User: The target is a bacterial Peptidase A2 domain-containing protein.

Target sequence: MSDLNRYTYISTDPGLGEAGFRPMLPLCLFHQQNSVTGSGLLDTGASVNVMPYDLGIALGYEWERQTTALSLTGNLSQYEARVVLAEAIVGQFEPVRFVFAWTQAKNLPLILGQVNFFIEFDVCFSRSQLSFDVNRKQL

Starting minibinder sequence: ETLEEEGERLLNRADRLVDRFLAGPEPSREIFRQTQRVLAQLDRVAEAYAALGGKTPAVERFLDRLSFFRQFAQFMKMALAQ

Folding the sequences together gives this model.
Amino acid sequence: MSDLNRYTYISTDPGLGEAGFRPMLPLCLFHQQNSVTGSGLLDTGASVNVMPYDLGIALGYEWERQTTALSLTGNLSQYEARVVLAEAIVGQFEPVRFVFAWTQAKNLPLILGQVNFFIEFDVCFSRSQLSFDVNRKQL
Amino acid sequence: ETLEEEGERLLNRADRLVDRFLAGPEPSREIFRQTQRVLAQLDRVAEAYAALGGKTPAVERFLDRLSFFRQFAQFMKMALAQ
Repeated sequence: MSDLNRYTYISTDPGLGEAGFRPMLPLCLFHQQNSVTGSGLLDTGASVNVMPYDLGIALGYEWERQTTALSLTGNLSQYEARVVLAEAIVGQFEPVRFVFAWTQAKNLPLILGQVNFFIEFDVCFSRSQLSFDVNRKQL
Repeated sequence: ETLEEEGERLLNRADRLVDRFLAGPEPSREIFRQTQRVLAQLDRVAEAYAALGGKTPAVERFLDRLSFFRQFAQFMKMALAQ
């Protein structure tokens, strides 16, 4: 795994000017026969990956069948979350299995956090150039 | 039993522990304890591979599956701390 992929920050809130630019990573998520192409916020302050409710529905998860619960912190602590697995394709890298806290919250991006996005990928942020580089971890 | 056969057997047990954890209605400390024991055995297999010096495709796949299992164990630990 030596490919270096470079991406640009995107404006997620134009009303905030430069503060509204966020490092959103394009990826494709797979579960069973379903797939979703979208993007996730790279958040080094998040302990886990977080999947918004509607994305899990689109991947074919049924809330009632995902019974292993966990609590999130901060603004999401008022919502239930349940553990799900999905395969992810980032750029030209081989598929990687991700674990997510699937939350009932709907108004949030897909969040890529320490477990397990940043354990699997190295990222270099160049905020002044509104870009970031992603590479697979070295084994 | 070869080292490769031992590693595959242990990774299959790891996969079943992941499935059991996901199937339960609540996080399970017993499943986590079993996970820690399987991780210790897998770590010894990884050390044996490292002592042999070569990285075949089989070794690389073993290490990738072990990496996921370690990360899932961290997820289990966080869920149990709730």

All structures and binding effects here come from computation, not measurement.

Is the binder mutation Q82→N favourable for binding?

Advisor: It is predicted to be neutral, so the starting design remains the running best. Position 82 is the binder's last residue, in a loop. With either glutamine or the shorter asparagine, the binder cannot be placed reliably on the target, so there are no contacts to compare.

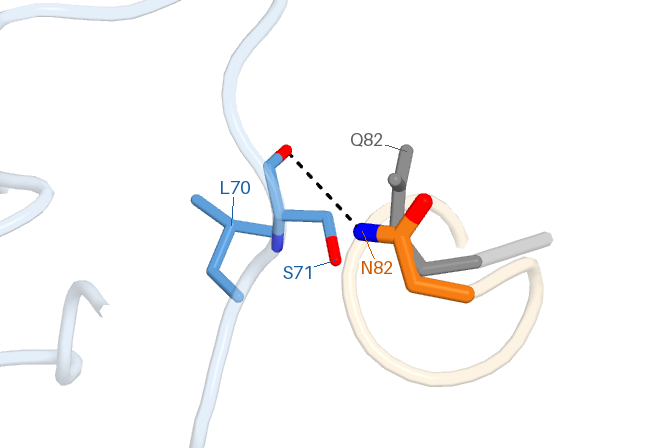
Q82→N, with the old side chain in gray, the new one in orange, and target residues L70 and S71 in blue. These views use one predicted model apiece and draw its polar contacts as dashes; the text goes by what most predictions agree on, which may be fewer bonds.

User: Would Q71→Y be worth keeping?

Advisor: Not especially; predicted binding barely changes, and Q71 stays. The tyrosine, on binder helix 3, rests against target I119, whereas the starting design has no dependable placement. That hydrophobic contact brings no clear advantage.

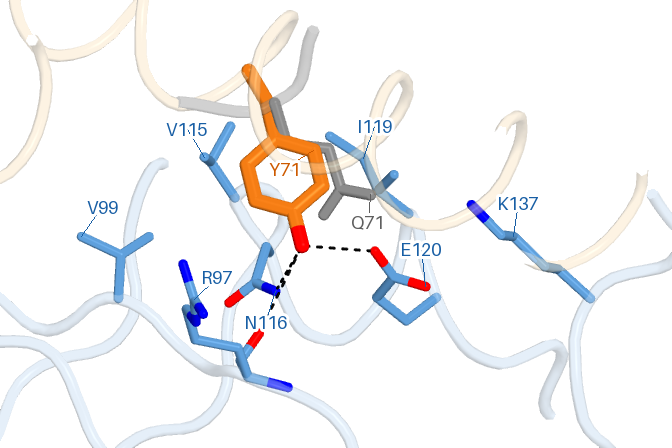
Q71→Y, shown with target residues including V115, N116, I119 and E120.

User: Is binding lost with D64→R?

Advisor: No, predicted binding improves, and this mutant becomes the running best. The previously uncertain complex now has a defined arrangement. R64, on helix 3, lies against target R136 and L139 and hydrogen-bonds to the backbone of target K137. Placing two arginines close together might seem costly, but the long side chain offers packing surface and hydrogen-bond donors that aspartate lacks, which may outweigh the repulsion.

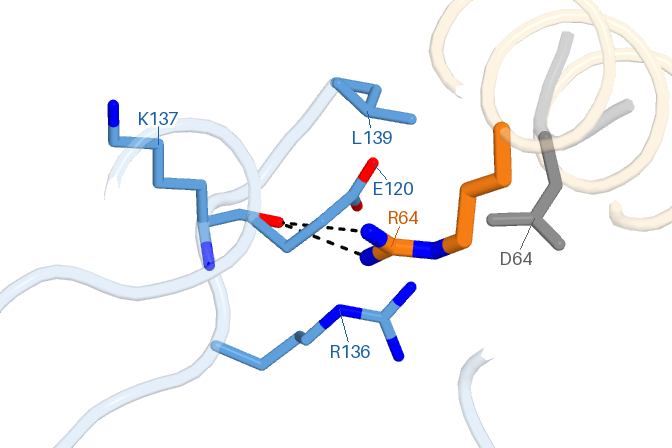
D64→R, shown with target E120, R136, K137 and L139.

User: Does A79→I weaken the interaction?

Advisor: No, the modelled interaction tightens, and I79 is carried forward. Near the end of helix 3, alanine only grazes target T68, A69 and L70, while isoleucine packs against T68. The larger hydrophobic side chain probably reaches this target loop better. The gain comes despite binder Q82 losing its packing against target S71.

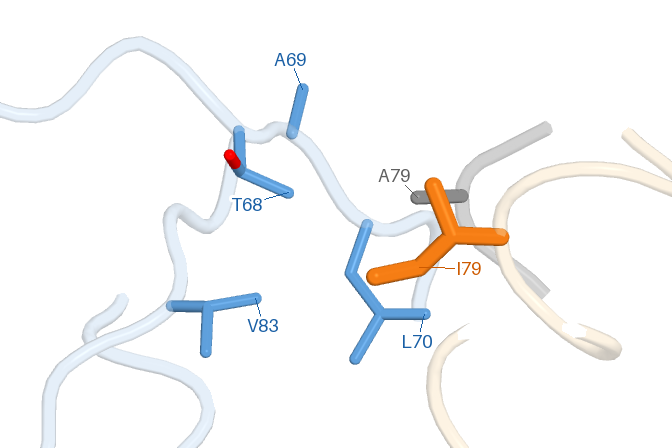
A79→I, shown with target T68, A69, L70 and V83.

User: If F72→T were the only difference from the running best, would binding remain the same?

Advisor: No, it is expected to decrease, so F72 stays. This helix 3 phenylalanine covers L85 and V99 on the target's strands, and with threonine the binder's placement becomes uncertain. A small, polar side chain is presumably a poor replacement for an aromatic ring on that hydrophobic patch.

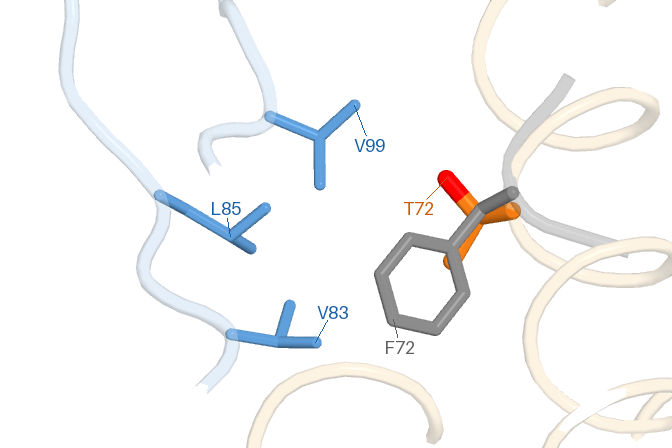
F72→T, shown with target V83, L85 and V99.

User: Estimate whether F69→H improves, impairs or maintains binding.

Advisor: It likely improves binding, according to the prediction, and H69 joins the running best. F69, on helix 3, has no consistent target contact, and histidine only brushes target R97. Elsewhere, binder F68 gains packing against target V99 and binder Q82 gains a hydrogen bond to the backbone of target A69, while binder F21 loses its backbone hydrogen bond to target T68. The benefit may be indirect, since histidine's own contact does not explain it.

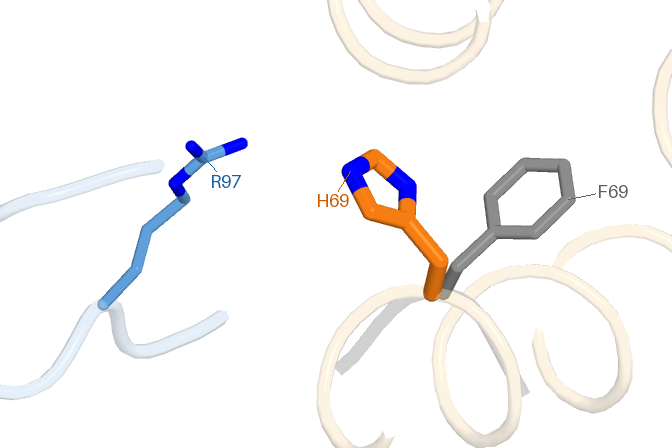
F69→H, shown with target R97.

User: Is R64→L a favourable change?

Advisor: No, it is predicted to be unfavourable, and R64 is retained. Leucine still packs against target R136 and L139 and removes the pairing of like charges, but its side chain cannot hydrogen-bond to the backbone of target K137. This suggests that the hydrogen bond is worth more than relief from the repulsion.

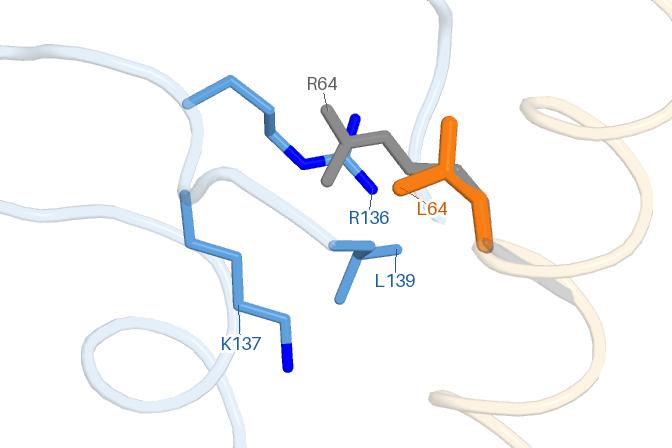
R64→L, shown with target R136, K137 and L139.

User: If F75→I were adopted, would it be worth keeping?

Advisor: Yes, computed binding improves, making this mutant the running best. On helix 3, F75 contacts target L70, V83 and V99, whereas I75 contacts V99 and V115. Binder F21 also regains its backbone hydrogen bond to target T68 and packs against that residue, and binder Q82 gains a hydrogen bond to target S71. The more compact side chain may let the binder settle against the target loop while keeping this position hydrophobic.

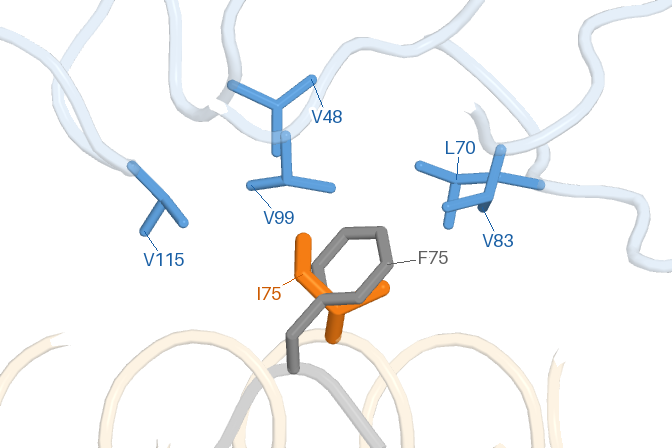
F75→I, shown with target V48, L70, V83, V99 and V115.

User: Is binding lost with Q82→T?

Advisor: No, it is predicted to be preserved, though without a gain, so Q82 stays. Glutamine hydrogen-bonds to the backbone of target A69 and S71 and to the S71 side chain. Threonine makes no lasting contact, and the backbone bond from binder F21 to target T68 also disappears. These bonds seem to add little, perhaps because water competes well for polar groups at the edge of an interface.

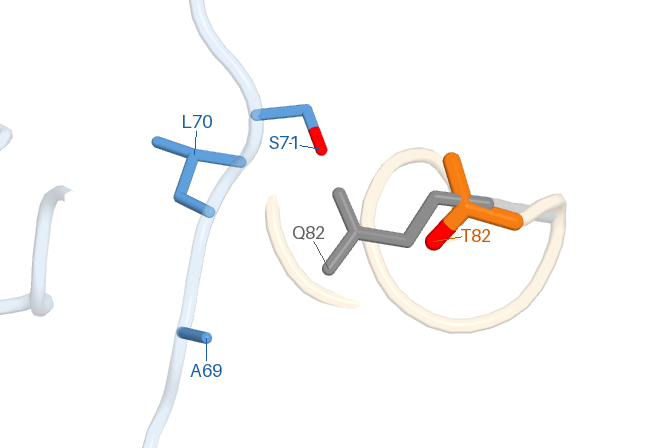
Q82→T, shown with target A69, L70 and S71.

User: Does V18→F weaken the interaction?

Advisor: Yes, it greatly weakens the predicted interaction, so V18 is kept. On helix 1, valine scarcely reaches target L85, while phenylalanine packs against it. However, binder L22 loses its own contact with L85, binder D15 loses its salt bridge with target R97, and binder F21 loses its backbone bond to target T68. New hydrogen bonds from binder Q71 to target N116 and E120 do not compensate. The bulky ring probably pushes helix 1 out of its preferred position.

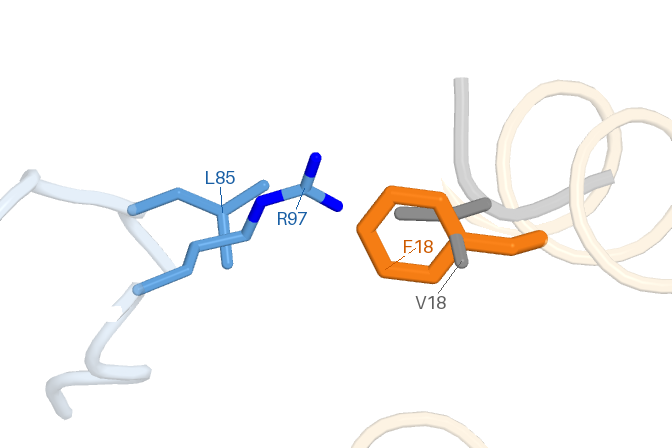
V18→F, shown with target L85 and R97.

User: With L22→W as the only difference from the running best, would binding stay the same?

Advisor: No, it is expected to fall sharply, and L22 stays. This helix 1 leucine nestles against target T68, V83 and L85, while its backbone hydrogen-bonds to target T67 and T68. The tryptophan mutant has no reliable bound arrangement. Its large ring system may not fit where the binder's backbone comes so close to the target.

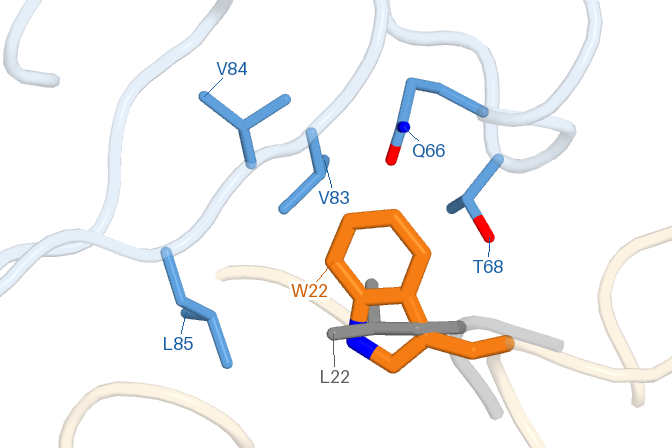
L22→W, shown with target Q66, T68, V83, V84 and L85.

User: Now that the binder carries I75, estimate whether R64→L improves, impairs or maintains binding.

Advisor: It again impairs predicted binding, so R64 remains. Leucine keeps the contact with target L139 but has neither arginine's packing against target R136 nor its bond to the K137 backbone. Binder E60 also loses contact with L139, and binder F21 loses its backbone bond to target T68. In both backgrounds, hydrophobic packing alone appears unable to replace what arginine supplies.

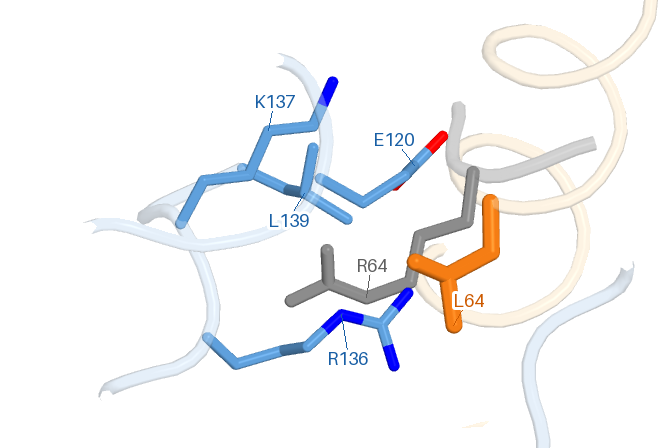
R64→L, shown with target E120, R136, K137 and L139.

User: Could you say whether E60→L is favourable?

Advisor: It is neutral in the prediction, and the running best keeps E60. Both side chains lean on target L139 from helix 3. Glutamate's methylene groups may already provide the useful packing, leaving little for a more hydrophobic residue to add.

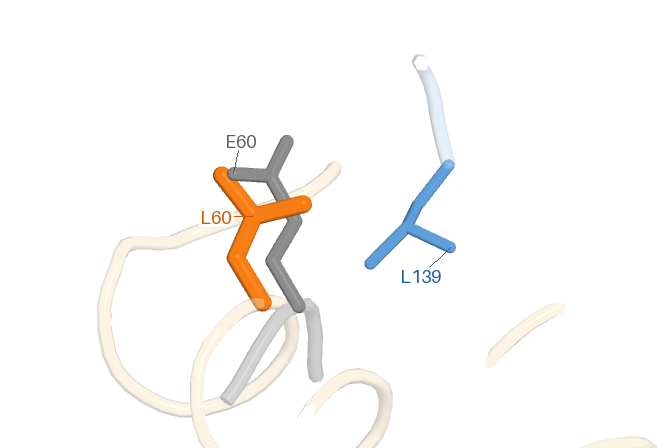
E60→L, shown with target L139.

User: Would G24→A be worth adopting?

Advisor: Yes, modelled binding improves, and A24 enters the running best. In the loop after helix 1, glycine makes only glancing contact with target T67, while alanine forms a backbone hydrogen bond to it. Binder F21 gives up its backbone bond to target T68. Alanine's methyl group cannot make the new bond itself, so it may help by restricting the loop to a suitable shape.

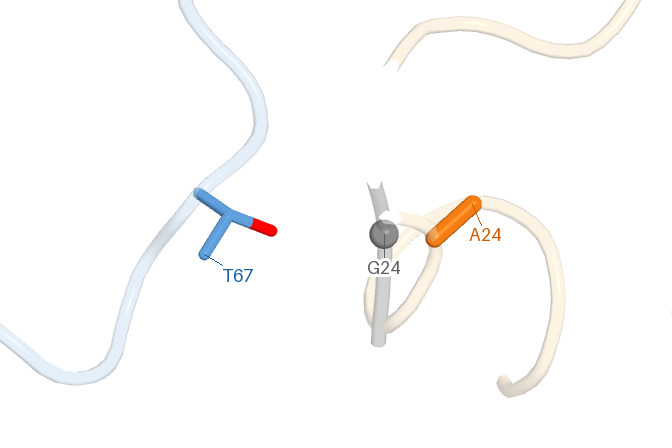
G24→A, shown with target T67.

User: Is binding lost with F68→Y?

Advisor: Yes, predicted binding declines steeply, and F68 stays. From helix 3, phenylalanine lies against target L85 and R97. Tyrosine keeps R97 but trades L85 for target V99, and binder E60 loses contact with target L139. The added hydroxyl may be hard to accommodate or costly to bury, shifting the ring away from L85.

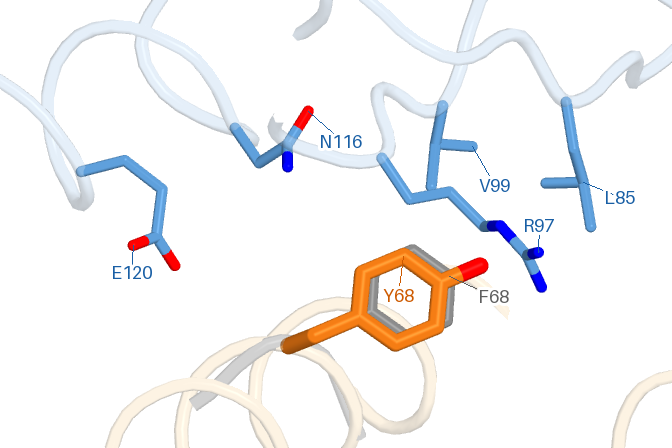
F68→Y, shown with target L85, R97, V99, N116 and E120.

User: Does F68→L weaken the interaction?

Advisor: Yes, the computed interaction is far weaker, so the running best is unchanged. Leucine contacts target V96 and E120 instead of L85 and R97. Binder D19 gains a salt bridge with target R97, and binder F72 gains packing there. However, binder F21 no longer packs against target T68, and binder Q82 loses its bond to the side chain of target S71. Together with the tyrosine result, this suggests that the site needs both the shape and the nonpolar character of phenylalanine.

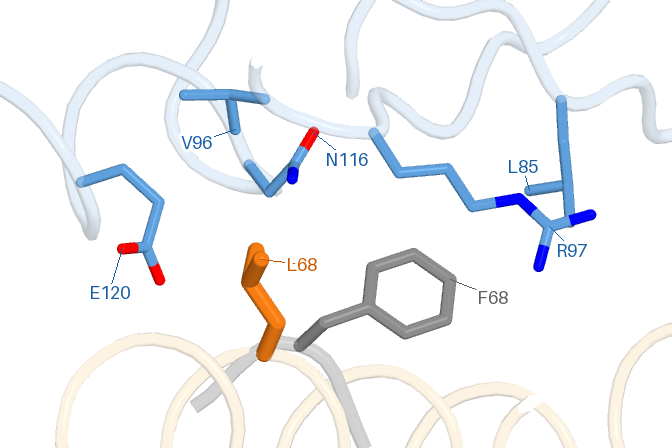
F68→L, shown with target L85, V96, R97, N116 and E120.

User: Which design is best overall?

Advisor: The design carrying D64→R, A79→I, F69→H, F75→I and G24→A. It is predicted to bind far better than the start, with a confidently modelled interface.

Final sequence: ETLEEEGERLLNRADRLVDRFLAAPEPSREIFRQTQRVLAQLDRVAEAYAALGGKTPAVERFLRRLSFHRQFAQIMKMILAQ

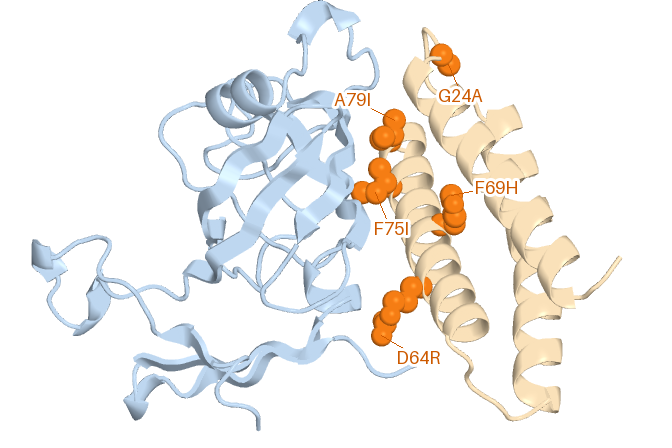
The whole final complex, with the target in pale blue, the binder in pale orange, and side chains that differ from the start as orange spheres.

User: What does this target want from a binder?

Advisor: The predictions favor closely fitted hydrophobic side chains over the target's strands and neighbouring loops. Binder F68 covers target L85 and R97, F72 covers target L85 and V99, and I75 meets target V99 and V115. Binder L22 sits against target T68, V83 and L85, while binder M78 and I79 contact target L70 in the final complex. Among the residues compared, phenylalanine is preferred at binder positions 68 and 72, isoleucine at 75 and 79, and leucine at 22.

Polar contacts surround this core. Binder R64 bonds to the backbone of target K137, binder D15 pairs with target R97, and binder S67 and Q71 bond to target E120. The backbones of binder L22 and A24 engage the target loop around T67. The predictions favor arginine at 64 despite the nearby positive charge, alanine over glycine at 24, and, for less clear reasons, histidine at 69. Binder positions 60 and 82 tolerate the substitutions tried.

The predictions argue against bulky aromatics at binder positions 18 and 22, a small polar residue at 72, leucine in place of R64, and either tyrosine or leucine in place of F68.